# Reading a minibinder's interface with an AraC-family regulator

A histidine on a beta strand marks the centre of this site on an AraC-family transcriptional regulator from Shewanella. It offers a partner both a ring to lean on and a backbone to pair with. Nearby lie an exposed phenylalanine and many arginines and lysines.

Target sequence: MQSIAYAQDKCIDSQLLAASIVVMFEHRGLNVDRLLKGTGIFKQDLQLIEHMISPLQLMSLIDNAMALWPGNDLAFLLGQQWLPLQSGALTNGLFCCNSLTQMQRFWHKYHWSSQPWLQGWHWRTKQMQHLLLQLDIGAQRQQRFFTELALSSLVSTYKRLTHRVWQGHFALPYAEPKLLDQYYKYLGHDLSFNQPICVISYNASTRHEPLELANSQGLKLARQQVSQQRQAAKHQIGLPAYIRLLLTRPKTRCYTLPQVAERLGLSSATLKRRLKAYDISFQQLQDEANMQHAIFLLAVSGESNLTIAKQLHFADSNNFRRSFKRWTGQLPSQFKYWLSHAN

Starting minibinder, 93 residues: MSYFDELDKLFETADVENGSEEDKERFRKLVAELSDEDKEALKKVVKAWLHQGYMAAREAQAPLYDRYSDNDLDILVDFVIDQGEEALVKAAE

Co-folded model of the target and the binder:
Amino acid sequence: MQSIAYAQDKCIDSQLLAASIVVMFEHRGLNVDRLLKGTGIFKQDLQLIEHMISPLQLMSLIDNAMALWPGNDLAFLLGQQWLPLQSGALTNGLFCCNSLTQMQRFWHKYHWSSQPWLQGWHWRTKQMQHLLLQLDIGAQRQQRFFTELALSSLVSTYKRLTHRVWQGHFALPYAEPKLLDQYYKYLGHDLSFNQPICVISYNASTRHEPLELANSQGLKLARQQVSQQRQAAKHQIGLPAYIRLLLTRPKTRCYTLPQVAERLGLSSATLKRRLKAYDISFQQLQDEANMQHAIFLLAVSGESNLTIAKQLHFADSNNFRRSFKRWTGQLPSQFKYWLSHAN
Amino acid sequence: MSYFDELDKLFETADVENGSEEDKERFRKLVAELSDEDKEALKKVVKAWLHQGYMAAREAQAPLYDRYSDNDLDILVDFVIDQGEEALVKAAE
Repeated sequence: MQSIAYAQDKCIDSQLLAASIVVMFEHRGLNVDRLLKGTGIFKQDLQLIEHMISPLQLMSLIDNAMALWPGNDLAFLLGQQWLPLQSGALTNGLFCCNSLTQMQRFWHKYHWSSQPWLQGWHWRTKQMQHLLLQLDIGAQRQQRFFTELALSSLVSTYKRLTHRVWQGHFALPYAEPKLLDQYYKYLGHDLSFNQPICVISYNASTRHEPLELANSQGLKLARQQVSQQRQAAKHQIGLPAYIRLLLTRPKTRCYTLPQVAERLGLSSATLKRRLKAYDISFQQLQDEANMQHAIFLLAVSGESNLTIAKQLHFADSNNFRRSFKRWTGQLPSQFKYWLSHAN
Repeated sequence: MSYFDELDKLFETADVENGSEEDKERFRKLVAELSDEDKEALKKVVKAWLHQGYMAAREAQAPLYDRYSDNDLDILVDFVIDQGEEALVKAAE
């Protein structure tokens, strides 16, 4: 049985993101005591090897940081400094990959140890690669912060490893900010706001570009390090991430909340409470898993709307079309066209 | 040598360099129990990972779900993909 992290469990390396936020505040002469107030994080502990914080502590720190930071660029600045400060041992593996495709597979397998707030799910065509980003930590109040951090990190890493300007599209799951200056500066102009989901889309040529630091022996060593860290970790996966895995598998995708609770040795009430501590509901995880399954059936299997509606237990294809538009922002036909002809 | 020839060698030797010692030992045990049908299913899973993406690979695992636990499938799939990646890059792209 995998060891599961709940929102109060100390499972996040404090020397990565949390320490970077404190350093950023110090360099700007901002009040670190106010930043740390009510978080349970102590400045002196951030220098200790193997010091861990909980998802709740991280979310509280980010709430304070967003309230106290005087501009609109904190997450972007942190993302520019992502490597090596954000990923620790994960960074060594990412730098050694020979392509974005290999990098994305390596990140998908190992990211929990360093970046437990973020999940990435991909699908691809001959022309395009699409990466759906979902948040397991901070999905509500901290959504914009984590999204900006992740996308800024992607763009800066791409520039570092290819010496090229990023040419992908970002669909963003929040309202357009009043000022777009930081978005244009760090992410470029190919942006869509007010989307129900966060999707990164880029051409097949981009996903196959050789990366400057490719090193197959270095990647082998990095896998050994990350695997050893994962095995030594007290918690190997977060509760939302674990449930996403269950709900995306054919055998367990139809599990109800009581069935998942039973599998975990919890009451239904306890499971609801533990998900609420992450600001996530079981219904949200089911809806997202249904969306992912629908995208697969539509985009990869090429199934008709009628067939998909039957497989996902919709009353008819019109109900499926409405739900798909709600989940993705597009009707199934628009989405399928976009995947095959996206710029 | 084709990508599937490289996977056939992996199934014969169960020799993997990466991963924890516990996972490597579990992989060797699982490979010793694989039927030819299961090996063919794993080859389809790897192909789906490389050409279609995460959800395609999850769906391709369906024939294995009744015979293997979730953790054992993760070990099988991860090691098979990791070992075949170099050969596939040479042969396909």

All structures here are computed, and the effect of each swap is inferred from predictions, not measured. Each variant is built on the template, meaning the best design so far, and compared with it.

At the start, binder residues 49 to 54 follow the target strand carrying that histidine, His122. The binder's fourth helix covers target Phe296, and its fifth turns acidic side chains toward the target's basic ones.

## The fourth helix and its neighbours

The variant combining p.Tyr54Val, p.Glu59Lys and p.Glu85Arg is predicted to bind worse. In the template, binder Tyr54 rests against target His108, Trp121 and His122, while Glu59 and Glu85 form salt bridges with target Arg253 and Arg105. Reversing both charges plausibly brings repulsion, and valine covers less surface than tyrosine. The variant cannot be placed reliably, so its own contacts are unknown.

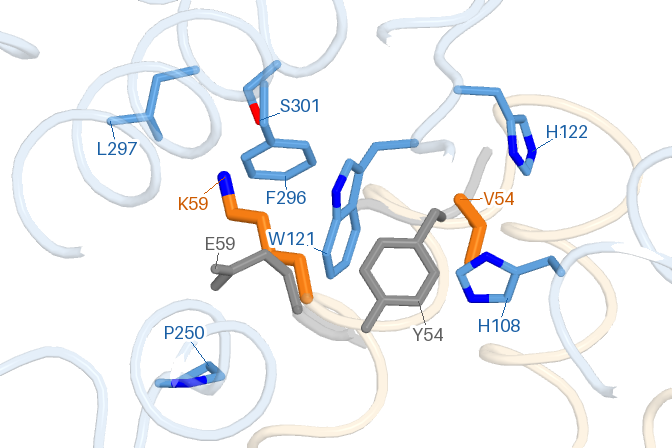
The swaps p.Tyr54Val and p.Glu59Lys, laid onto the template's pose near target His108, Trp121, His122 and Phe296, with old side chains gray, new ones orange and target residues blue. Dashes in these pictures mark polar contacts in a single prediction; only those that persist from model to model count as bonds in the text.

With p.Trp49Glu, p.Glu85Ser and p.Glu93Lys, the design comes out behind in the prediction. No dependable pose emerges. The swaps remove a broad ring lying against target Arg105 and His122, along with the acid paired with Arg105, and either loss could matter. Binder Glu93 has no lasting contact to lose.

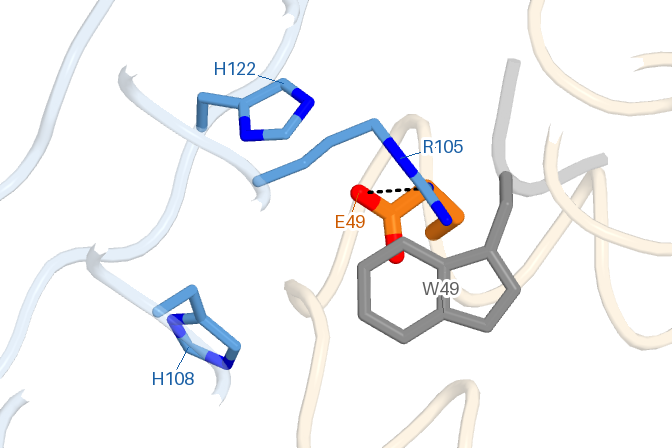
The swap p.Trp49Glu beside target Arg105, His108 and His122.

Pairing p.Arg58Trp with p.Tyr65Leu also weakens predicted binding. Binder Arg58 hydrogen-bonds to target Thr248 and the backbone of Leu245, while Tyr65 leans on target Pro250. Tryptophan removes a positive charge close to target Arg249 but probably cannot reproduce arginine's bonds. The new arrangement is too uncertain to check this.

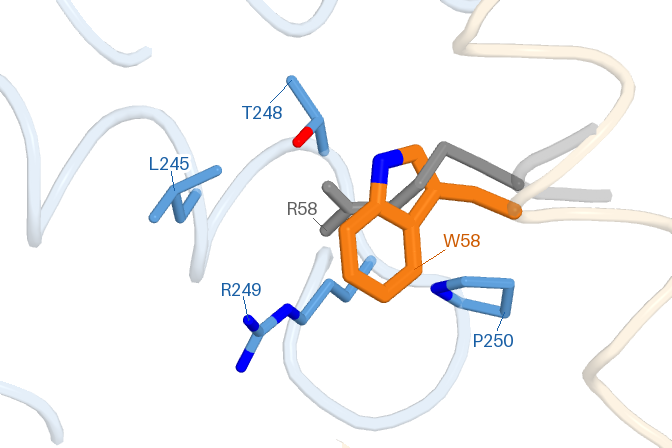
The swap p.Arg58Trp among target Leu245, Thr248, Arg249 and Pro250.

The combination of p.His51Arg, p.Asp70Leu and p.Glu85Pro falls behind the template in the prediction. Binder His51 makes a backbone hydrogen bond with target Arg124, and the two acids pair with target Arg249 and Arg105. Neither leucine nor proline can form a salt bridge, and proline may also distort the fifth helix. Where this variant sits is unresolved.

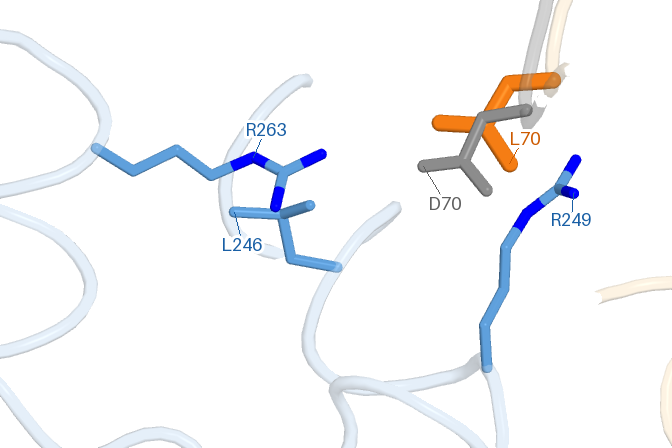
The swap p.Asp70Leu near target Leu246, Arg249 and Arg263.

A variant carrying p.Ser20Asp, p.Glu22Asp and p.Glu59Leu is expected to bind less well. In the template, binder Ser20 and Glu22 both hydrogen-bond to target Gln231. Leucine at 59 might still cover target Phe296, but it cannot pair with target Arg253. With three swaps and no trustworthy pose, the cause stays open.

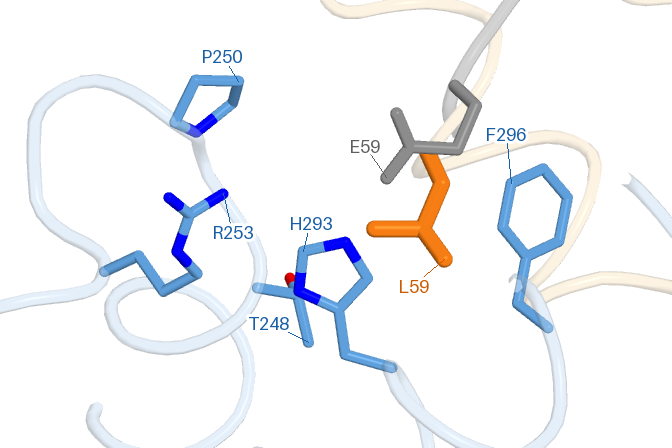
The swap p.Glu59Leu with target Arg253, His293 and Phe296.

For p.Met55Lys with p.Asp82Tyr, predicted binding is again worse. Binder Met55 lies against target Phe296, a greasy surface likely to suit lysine poorly, and tyrosine cannot keep the salt bridge from binder Asp82 to target Arg223. This variant has no clear placement either, and the starting design remains the template.

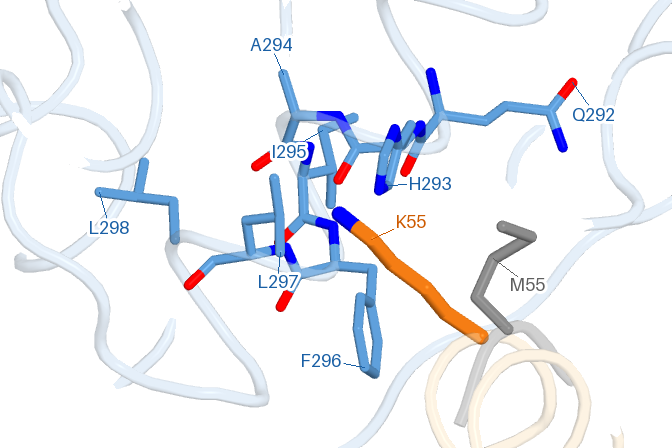
The swap p.Met55Lys, laid onto the template's pose near target Gln292, His293 and Phe296.

## Along the target strand

Together, p.Gln52Glu and p.Gly53Ser come out ahead in the prediction, and both enter the template. Binder Glu52 keeps the backbone pairing with target Arg124, though contact with target Val300 lapses in this model. Where glycine only grazes the strand, Ser53 sits against target Trp123. Added packing and an acid near an arginine could both help, but this pair does not separate them.

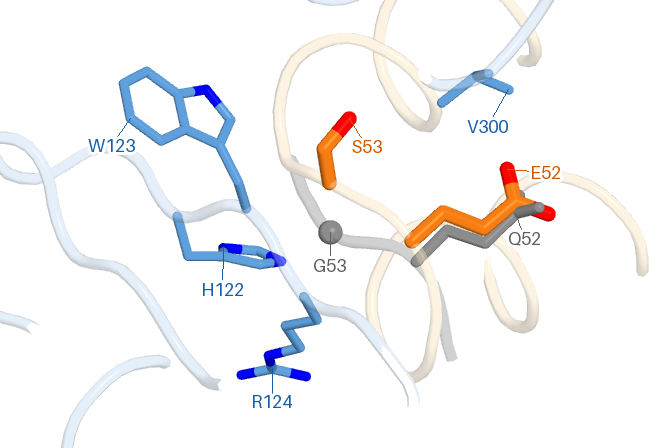
The swaps p.Gln52Glu and p.Gly53Ser beside target His122, Trp123, Arg124 and Val300.

On its own, p.Tyr54Thr is predicted to bind better and is carried forward. Threonine gives up tyrosine's contacts with target His108, keeps the packing against Trp121 and the backbone pairing with His122, and adds hydrogen bonds to that histidine. Binder Met55 now reaches target His293, and binder Arg58 reaches target Trp121. A short side chain with its hydroxyl near the backbone seems to let the helix settle closer.

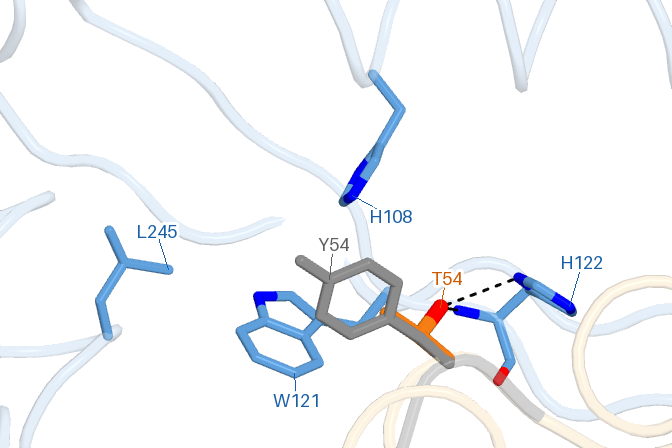
The swap p.Tyr54Thr among target His108, Trp121, His122 and Leu245.

## Where strand and helix meet

The set p.Leu50Glu, p.Thr54Ser and p.Ala62Leu lands far behind in the prediction. The binder shifts, and its residue 50 loses a backbone hydrogen bond with target Arg124. Ser54 still pairs with target His122 but leaves Trp121, perhaps for want of threonine's methyl group. Leu62 touches target Arg249 as well as Pro250, and its bulk may displace the helix. No single swap can be blamed.

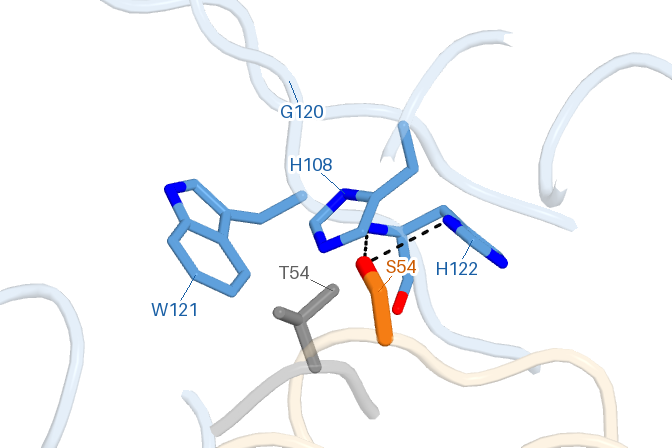
The swap p.Thr54Ser near target His108, Trp121 and His122.

Predicted binding drops sharply with p.Glu59Gln alone. Glutamine still lies against target Phe296, but the salt bridge to target Arg253 disappears and the binder moves. Because the two side chains are nearly the same size, charge is the likely reason. That also fits the earlier variants with lysine or leucine here.

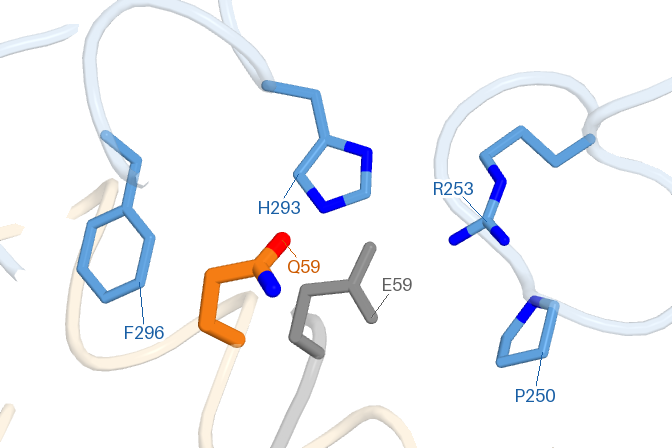
The swap p.Glu59Gln beside target Arg253 and Phe296.

The reversion p.Glu52Gln is predicted to bind far worse. In this template, either residue pairs with the backbone of target Arg124 and touches Val300, so the direct contacts do not explain the gap. Nearby, binder Trp49 and Leu50 lose their backbone hydrogen bonds to Arg124. The negative charge may help hold this stretch against the basic surface.

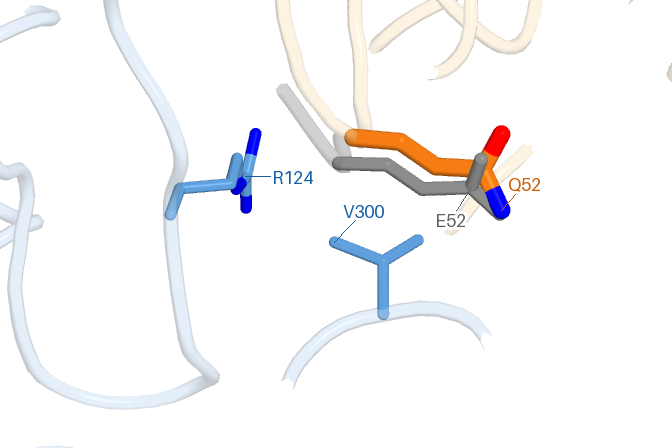
The swap p.Glu52Gln with target Arg124 and Val300.

One position away, p.His51Glu comes out behind in the prediction. Histidine hardly reaches target Arg124, whereas glutamate gains a backbone hydrogen bond to it. However, the binder shifts and its Trp49 loses hold of target His122, which may outweigh the local gain.

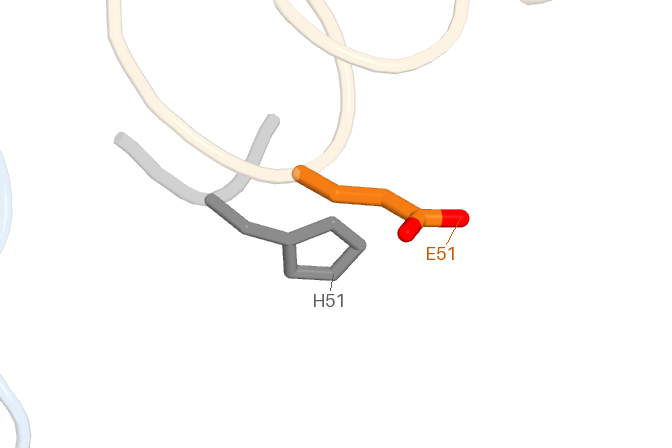
The swap p.His51Glu, with no target residue near enough to be drawn.

With p.Trp49Tyr, the prediction is for much weaker binding. Tryptophan spans target Arg105, His108 and His122 and makes backbone hydrogen bonds with His122 and Arg124. Tyrosine retains only Arg105, and as the binder moves, its Leu50 and Glu52 lose their bonds to Arg124. The larger ring system appears to anchor the whole segment, and the template keeps it.

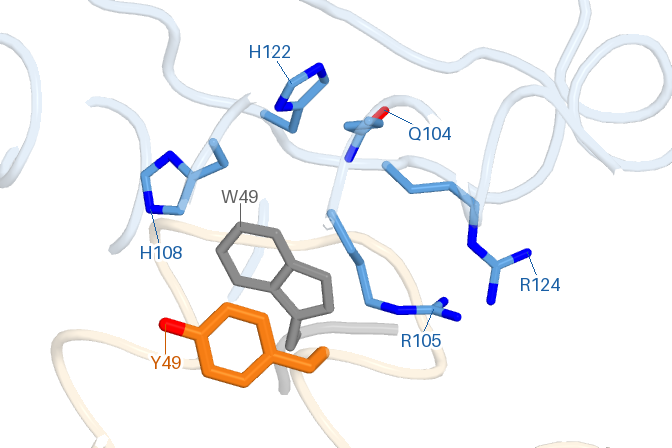
The swap p.Trp49Tyr among target Arg105, His108, His122 and Arg124.

## The charged rim

The variant with p.Asp66Glu, p.Asn71Glu and p.Asp74Gln is predicted to bind better and becomes the template. Binder residue 66 keeps its salt bridge to target Lys251, Glu71 only brushes target Met1, and residue 74 leaves target Lys109. Elsewhere, binder Glu17 regains a salt bridge with target Lys220 and Tyr65 returns to target Pro250, while other salt bridges break. The rim's charges may be better arranged overall, but the contacts single out no swap.

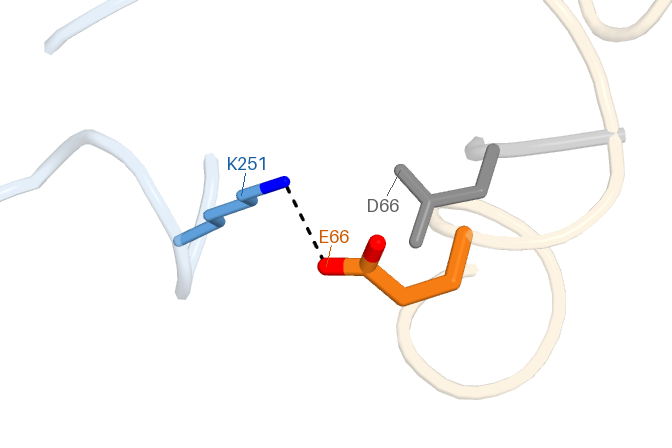
The swap p.Asp66Glu beside target Lys251.

## The interface as a whole

This last template ranks highest and is predicted to bind far better than the start. It carries p.Gln52Glu, p.Gly53Ser, p.Tyr54Thr, p.Asp66Glu, p.Asn71Glu and p.Asp74Gln.

Final sequence: MSYFDELDKLFETADVENGSEEDKERFRKLVAELSDEDKEALKKVVKAWLHESTMAAREAQAPLYERYSDEDLQILVDFVIDQGEEALVKAAE

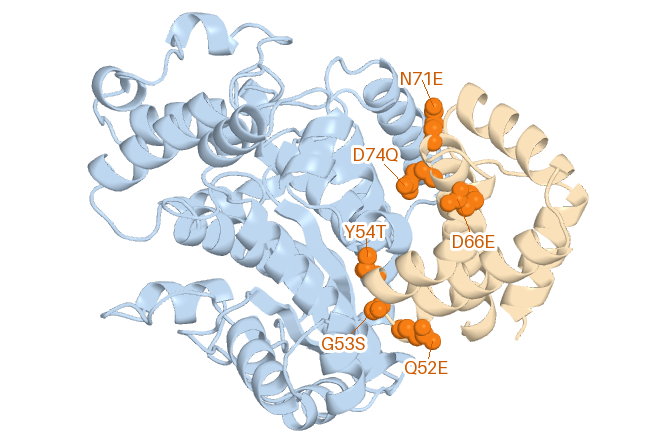
The final complex, with the target pale blue, the binder pale orange and side chains that differ from the start as orange spheres.

The predictions favor a binder that lies closely along the target strand from Trp121 to Arg124. Single swaps support a large aromatic tryptophan at binder position 49, an acidic glutamate at 52 and a compact, hydrogen-bonding threonine at 54. They also support glutamate at 59, paired with target Arg253.

The evidence is softer for positions changed only in combination. There the models favor serine at 53 against target Trp123, nonpolar methionine at 55 against Phe296, arginine at 58 bonding to Leu245 and Thr248, a small residue at 62, and acids at 66, 70, 82 and 85 facing the basic rim.

The predictions disfavor shrinking binder Trp49, neutralizing Glu52 or Glu59, and adding negative charge indiscriminately, since variants with glutamate at 49, 50 or 51 all fall behind. On this basic surface, they favor acids placed where the fit along the strand stays intact.